Mutations in a minibinder against a bacterial STAS domain protein

Target, a bacterial STAS domain-containing protein: MSEEFSLTHQVDDTVLIIRTNGYLNDLGAEQVDEICSEHLEKSINKIVINLEQSPLINSIGISILIGVIEAIEESEGALAFTNLTPTNRKTFEMMGLLQFAQPFDKEEEAVAKFKG

Starting minibinder, 70 residues: MTERERLLWIVAKGILDTYKAGRMKKDKALKLVRRLIDLVKKSNIPKDERERLLSMLYDFEEEILEKPPQ

This is the structural model for those sequences.
Amino acid sequence: MSEEFSLTHQVDDTVLIIRTNGYLNDLGAEQVDEICSEHLEKSINKIVINLEQSPLINSIGISILIGVIEAIEESEGALAFTNLTPTNRKTFEMMGLLQFAQPFDKEEEAVAKFKG
Amino acid sequence: MTERERLLWIVAKGILDTYKAGRMKKDKALKLVRRLIDLVKKSNIPKDERERLLSMLYDFEEEILEKPPQ
């Protein structure tokens, strides 16, 4: 399970784009947190997390993502989740995460919003 | 139990269970539960529901504070 996780990331202008692949457990979400923290230190605080290839997320993964939300808010930045499965979108909505991170259907929409 | 309460309970329970199994340090477990507490405090939730959710999450925080890891 955890061996399957990977991520890629890039900065497009001033927007950090993270694309995860695999099970977003503690190990996976910690990698996301690390990449976010590194970029926040460089004042890159508009962050897009594409979850298209991570339909499975466990409770520790969610808790770590909440911490990422908090760190971005402290930097006065913006966070988007893109390509959420219907199940994950409902979970994030019900838990209240989407009050603090904007969902988009497609990565390109989130990037365009943050560059605009 | 509301669906929101159930989902938050599941997440908090997962943290507690991982801590009690010795797979997570006390400091990390507390940090994660406190993130859930902060999320609830910041969320637009009816006052009565917020109070119930916070009470539940504070119980998880207290259990981590009082119990050693496995």

The site was a largely helical surface of the target. Binder helix 1 lay across target Ser59, Ile60, Ile62, Thr91, Met94 and Met95. Helix 2 and the following loop covered target Ser63, Ile64, Ile66, Gln99 and Phe100, bordered by the acidic Glu30, Glu70 and Glu73. All structures and binding effects were predicted by computation, and none was measured experimentally. Each candidate was made from and compared with the current lead, initially the starting design, and its mutations were carried forward only where stated.

Candidate 1 carried R4W in helix 1, where Arg4 had rested on target Met94 and hydrogen-bonded to its backbone. It ranked worse. The variant could not be placed reliably on the target, so the cause was uncertain, but a rigid indole may be unable to reproduce arginine's reach to that backbone.

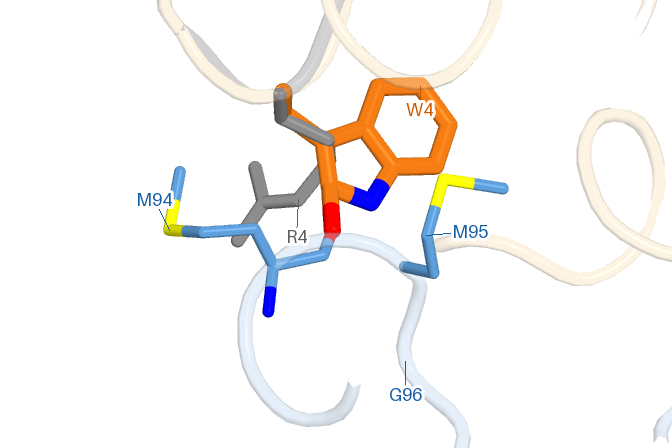
R4W beside target Met94, Met95 and Gly96, with the old side chain gray, the new one orange and target residues blue. Dashes in these pictures mark polar contacts in a single prediction; the description keeps to bonds found in a majority of the models.

Candidate 2 changed the adjacent position with E3F. Glu3 had also lain against target Met94. The mutation was predicted to diminish binding. No dependable model of the complex emerged, which left the loss unexplained, although a nearby methionine was evidently not enough to make an aromatic ring favorable.

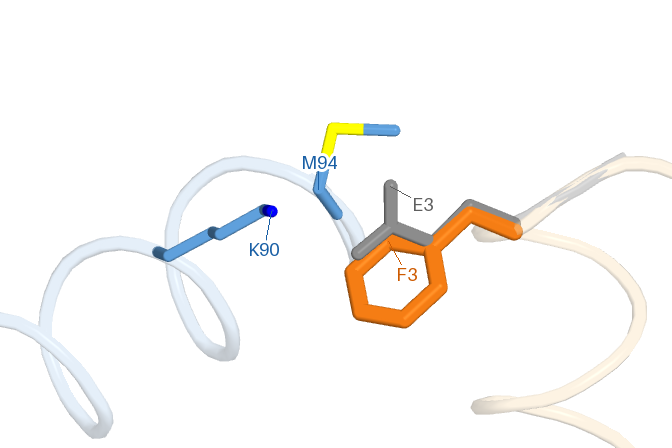
E3F with target Lys90 and Met94.

Candidate 3 combined D38T and K42F in helix 2. Asp38 had sat near the like charge of target Glu70, while Lys42 had formed a salt bridge with target Glu73 and touched Phe100. The ranking was essentially unchanged. Thr38 made no lasting contact, and Phe42 only grazed target Phe100. Relief of repulsion may have offset the lost salt bridge.

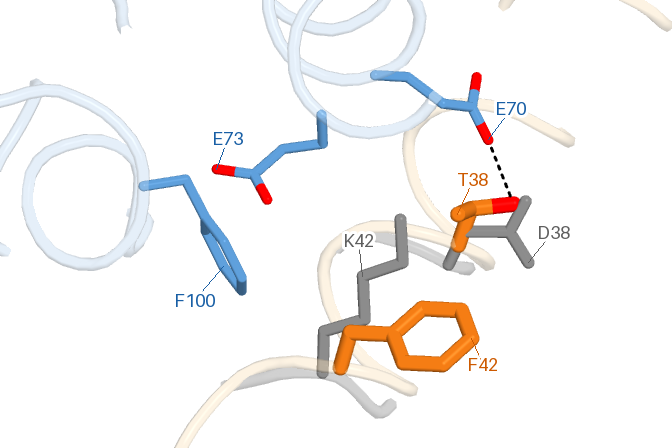
D38T and K42F near target Glu70, Glu73 and Phe100.

Candidate 4 introduced T18S in helix 1, where Thr18 had only brushed target Ile60. The change was predicted to be harmless. Ser18 kept the same marginal contact, suggesting that the threonine methyl group contributed little.

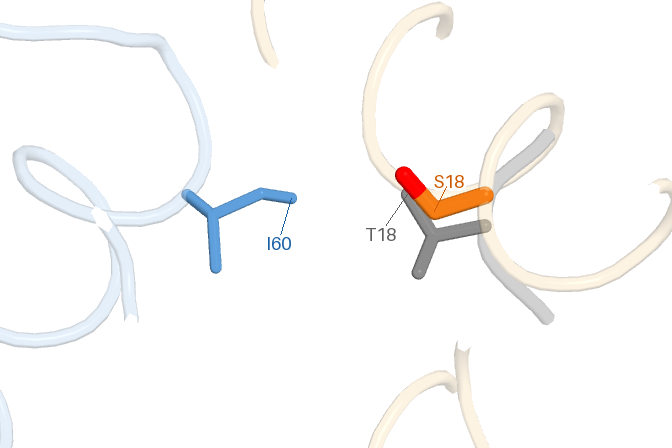
T18S next to target Ile60.

Candidate 5 paired R4E with L39M. Arg4 had engaged target Met94, and Leu39 in helix 2 had packed against target Ile66 and Phe100. The result was a predicted loss, with no well-defined bound arrangement. A glutamate side chain cannot donate arginine's hydrogen bond, which offered one explanation, but the effect of the methionine could not be separated.

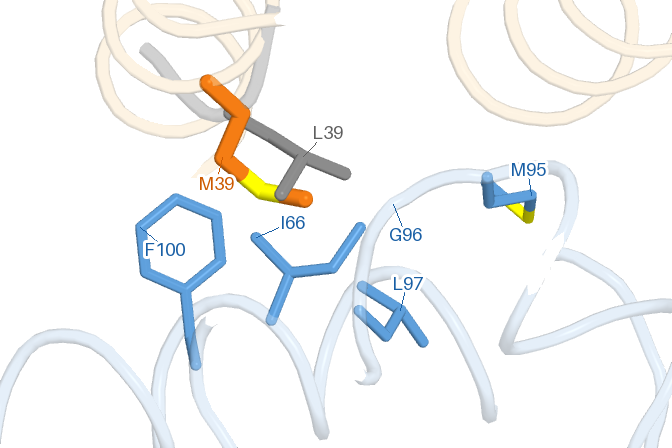
L39M among target Ile66, Met95, Gly96, Leu97 and Phe100.

Candidate 6 placed R4F and V11Y in helix 1, replacing the arginine on target Met94 and a valine seated among target Ser59, Ile62 and Met95. It ranked far worse, and its position on the target was unresolved. Tyrosine may have been too large for the valine's space, while phenylalanine could not supply the hydrogen bond.

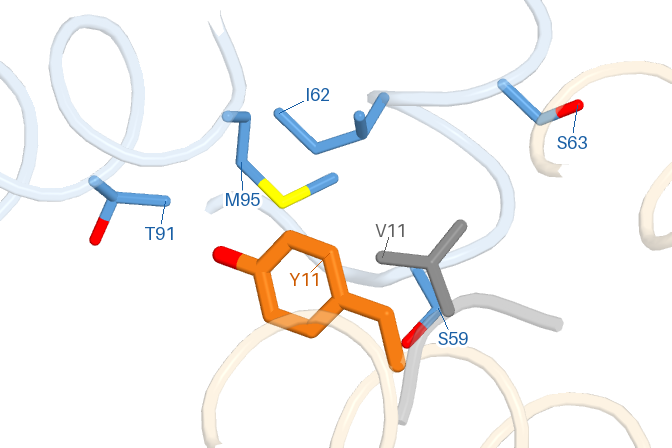
V11Y with target Ser59, Ile62, Ser63, Thr91 and Met95.

Candidate 7 carried L7K, at a helix 1 leucine that had contacted target Thr91, Met94 and Met95. Predicted binding stayed about level. Lys7 lost target Met95 but still lay along Thr91 and Met94, adding a hydrogen bond to Thr91. Its long aliphatic stem probably stood in for part of the leucine, with the polar contact making up the difference.

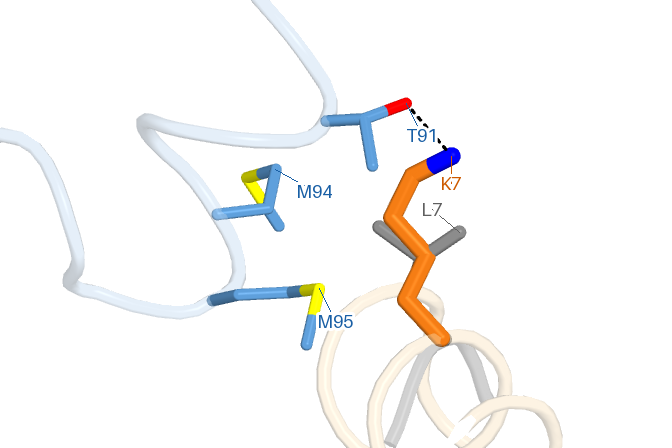
L7K against target Thr91, Met94 and Met95.

Candidate 8 combined L39E and S43E. Leu39 had rested on target Ile66 and Phe100, and Ser43, in the loop after helix 2, had skimmed target Gly96, Gln99 and Phe100. The pair was expected to hurt binding severely. No reliable complex was obtained, but burying carboxylates against this largely nonpolar patch would plausibly be costly, since they must shed water without gaining a charged partner.

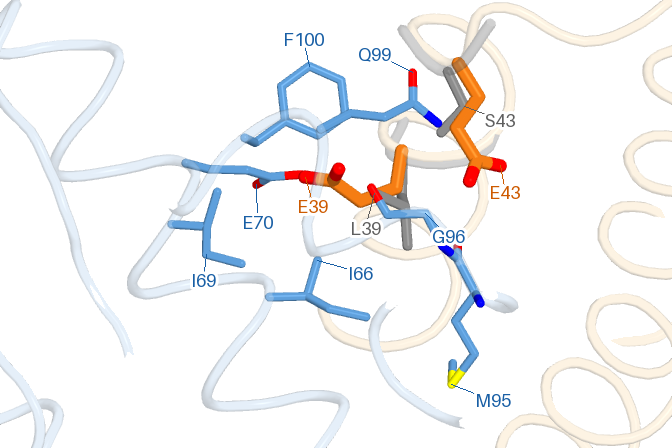
L39E and S43E, overlaid on the earlier design's pose, with target Ile66, Ile69, Glu70, Met95, Gly96, Gln99 and Phe100.

Candidate 9 introduced S43I alone, at the same loop serine that had hardly reached target Gly96, Gln99 and Phe100. It gave a large predicted gain and became the current lead. Ile43 packed against those residues, while binder Leu39 gained target Leu97 and the backbone of binder Ile10 hydrogen-bonded to target Ser59. The branched hydrophobic side chain probably filled space that serine had left open and helped seat the rest of the binder.

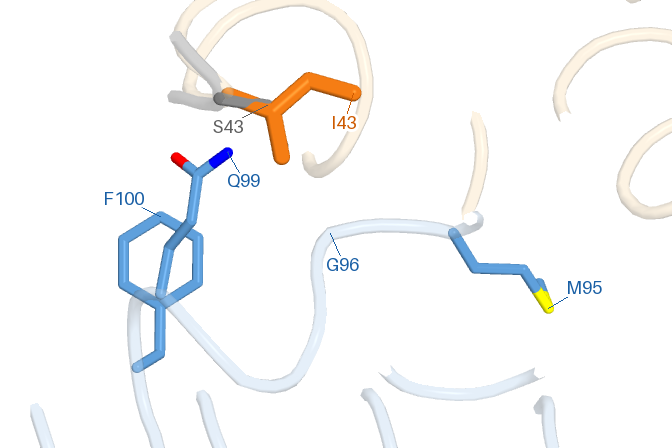
S43I with target Met95, Gly96, Gln99 and Phe100.

Candidate 10 carried I15Y in helix 1, where Ile15 had met target Ile60. The mutation was predicted to be very harmful. Tyr15 touched target Ser59, Ile60 and Ser63 and hydrogen-bonded to the Ser59 backbone, and new polar contacts appeared elsewhere. However, binder Ile10 lost its bond to target Ser59, and binder Val11 left target Ile62. The larger ring may have displaced helix 1, at a cost the added contacts did not repay.

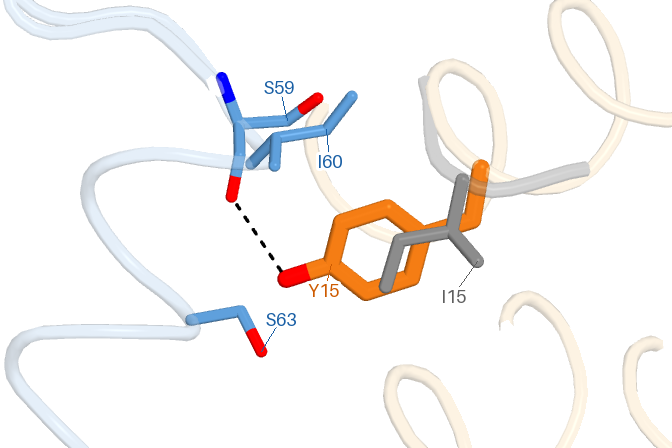
I15Y beside target Ser59, Ile60 and Ser63.

Candidate 11 joined A12L to I43S. Ala12 in helix 1 had made no persistent contact, whereas Ile43 had covered target Gly96, Gln99 and Phe100. A large predicted loss followed, and the binding geometry was uncertain. Giving up the isoleucine's packing was the likeliest cause, though a contribution from Leu12 could not be excluded.

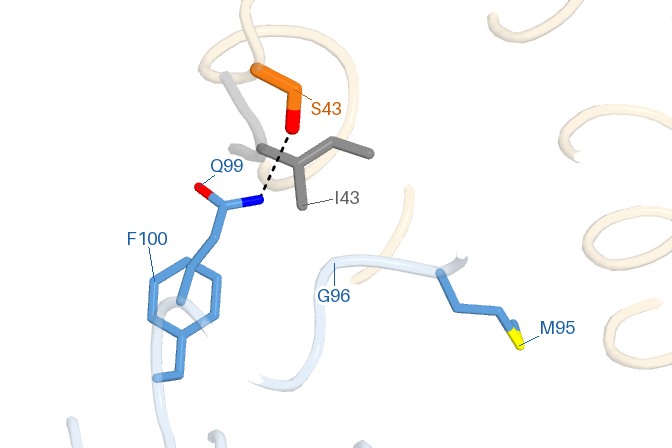
I43S near target Met95, Gly96, Gln99 and Phe100.

Candidate 12 combined L7F with I43S, altering the leucine on target Thr91, Met94 and Met95 as well as the same loop isoleucine. It ranked far worse. Phe7 retained target Thr91 and Met94 but not Met95, Ser43 made only glancing contact, and binder Leu39 lost target Leu97. The return to serine could account for much of this, leaving the effect of Phe7 unclear.

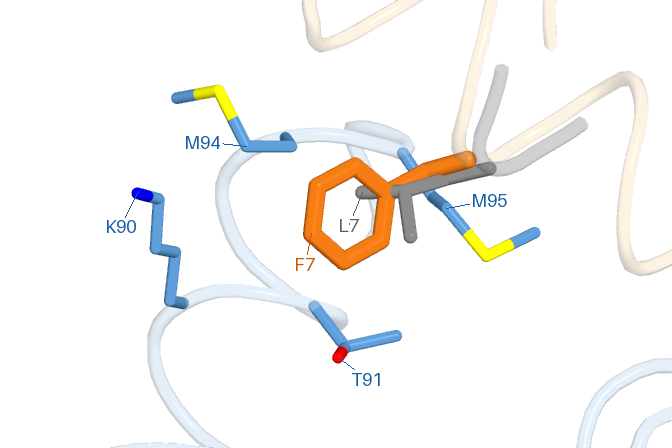
L7F with target Lys90, Thr91, Met94 and Met95.

Candidate 13 introduced R35G and D38R in helix 2. Arg35 had lain on target Gly67, and Asp38 had faced target Glu70. Together the mutations were predicted to boost binding, and this became the current lead. Arg38 packed against target Glu70 and formed a salt bridge with it, while Gly35 scarcely reached target Ile66. Binder Ile15 and Leu32 gained target Ser63 and Ile64, respectively. Turning repulsion into attraction probably helped, and removing bulk at position 35 may have allowed a closer fit, but neither mutation was tested alone.

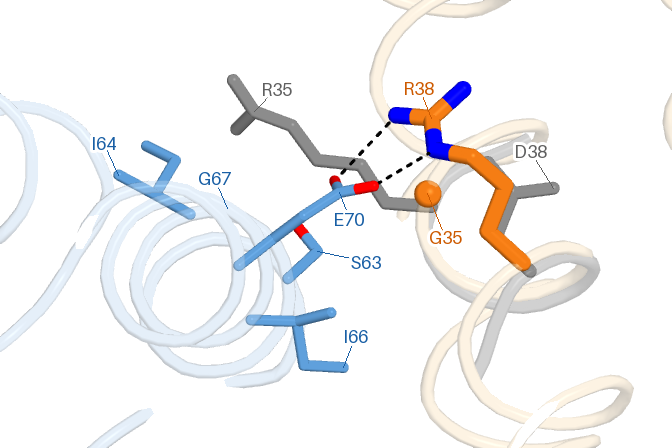
R35G and D38R with target Ser63, Ile64, Ile66, Gly67 and Glu70.

Candidate 14 carried L32W and I43F. Leu32 in helix 2 had contacted target Ser63 and Ile64, and Ile43 had spanned target Gly96, Gln99 and Phe100. The combination was expected to hurt. Trp32 touched target Asp33 and Ile64, Phe43 kept only target Phe100, and several helix 1 contacts were rearranged. One or both rings may have been too bulky to preserve the fit.

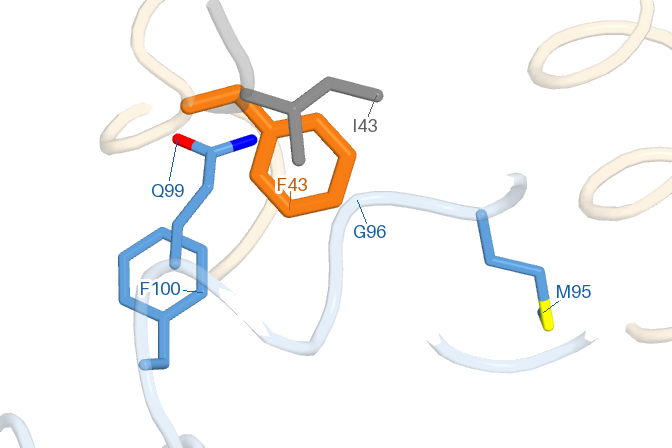
I43F beside target Met95, Gly96, Gln99 and Phe100.

Candidate 15 tested R4F by itself, replacing the arginine that had packed and hydrogen-bonded at target Met94. The predicted loss was large. Phe4 lay on target Met95 instead, and binder Leu7, Leu8 and Ile10 lost their contacts with target Thr91, Met95 and Ser59, respectively. Like the earlier substitutions here, this suggested that arginine's bond to the target backbone helped hold helix 1 in register.

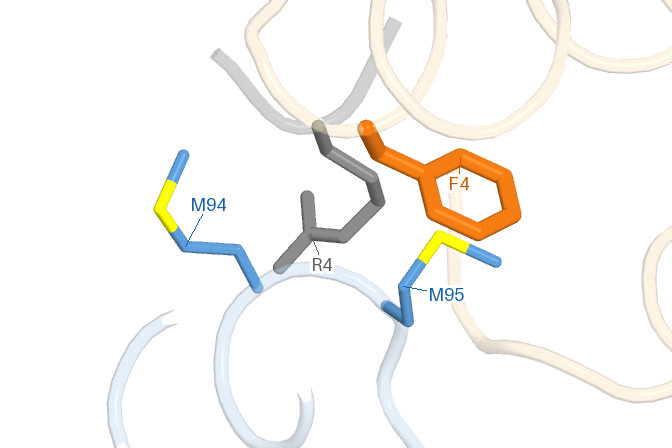
R4F with target Met94 and Met95.

Candidate 16 carried R23K, at a loop arginine with no stable hold on the target. Its rank was about the same. Lys23 likewise stayed clear, as might be expected of a charge-preserving change outside the interface.

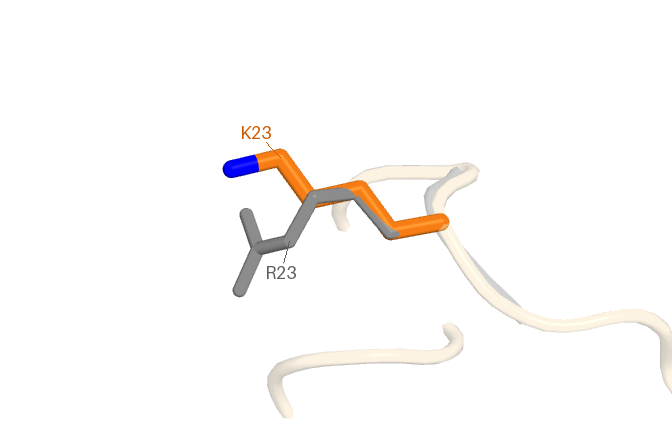
R23K, with no target residue near enough to be drawn.

Candidate 17 paired K28F with I43Y. Lys28 in helix 2 had formed a salt bridge with target Glu30, and Ile43 had sat against target Gly96, Gln99 and Phe100. The pair was predicted to diminish binding sharply. Phe28 exchanged the salt bridge for contact with target Ile64. Tyr43 hydrogen-bonded to the target Met95 backbone and touched Met95, Gly96 and Phe100, while helix 1 lost contacts with target Ser59 and Thr91. The missing charge pair, an oversized loop residue or both could have been responsible.

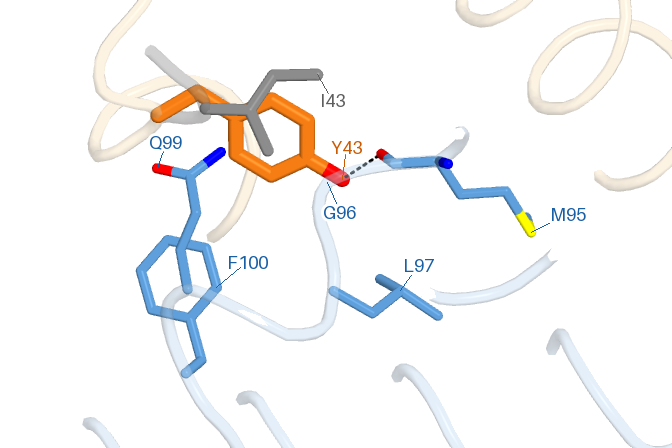
I43Y among target Met95, Gly96, Leu97, Gln99 and Phe100.

Candidate 18 combined G14A and K67T. Gly14 in helix 1 had lightly touched target Ser59 and Ile60, and Lys67, in a loop near the binder's C terminus, had made no consistent contact. It ranked better and became the current lead. Ala14 remained a marginal contact, Thr67 stayed off the target, and the bond from binder Ile10 to target Ser59 disappeared, so the contacts did not explain the gain. Alanine may have stabilized the helix relative to glycine, but its effect was not isolated.

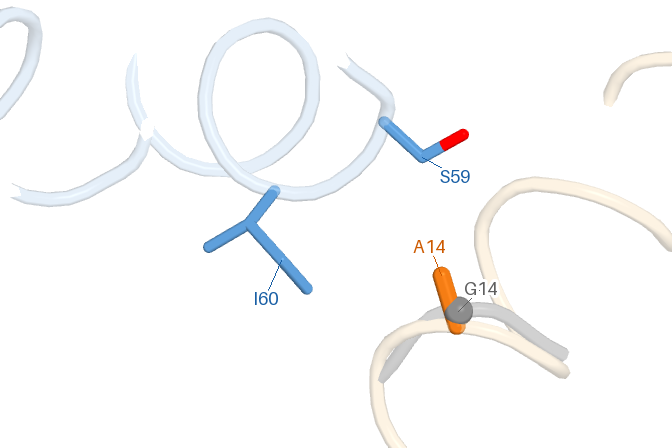
G14A next to target Ser59 and Ile60.

Candidate 18 was the best design overall, carrying G14A, R35G, D38R, S43I and K67T. It ranked far better than the start, and its interface was predicted with confidence.

Final sequence: MTERERLLWIVAKAILDTYKAGRMKKDKALKLVRGLIRLVKKINIPKDERERLLSMLYDFEEEILETPPQ

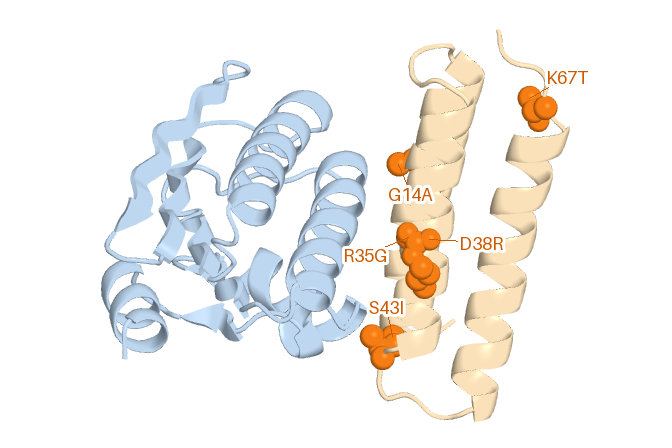
The whole final complex, with the target pale blue, the binder pale orange and side chains that differ from the start as orange spheres.

Overall, the predictions favored aliphatic side chains of moderate size across this site. The clearest case was binder Ile43 on target Gly96, Gln99 and Phe100, beside binder Leu39 on target Ile66, Leu97 and Phe100. Binder Leu7, Leu8 and Val11 covered target Met95, while binder Ile15 and Leu32 met target Ile60, Ser63 and Ile64. Around this core, the favored arrangement kept binder Glu3 and Arg4 at target Met94, with the arginine bonded to its backbone, and set the positive binder residues Lys28, Arg38 and Lys42 opposite target Glu30, Glu70 and Glu73. Alanine at binder position 14 and glycine at 35 were favored only as members of pairs, and L7K, T18S and R23K were tolerated.

The predictions disfavored aromatic rings at binder positions 3, 4 and 15, and a small polar serine at 43. On the less direct evidence of paired mutations, they also argued against rings at 11, 28, 32 and 43 and acidic residues at 4, 39 and 43. Side chains that filled the available space while leaving helix 1 seated were preferred to larger ones that merely added contacts.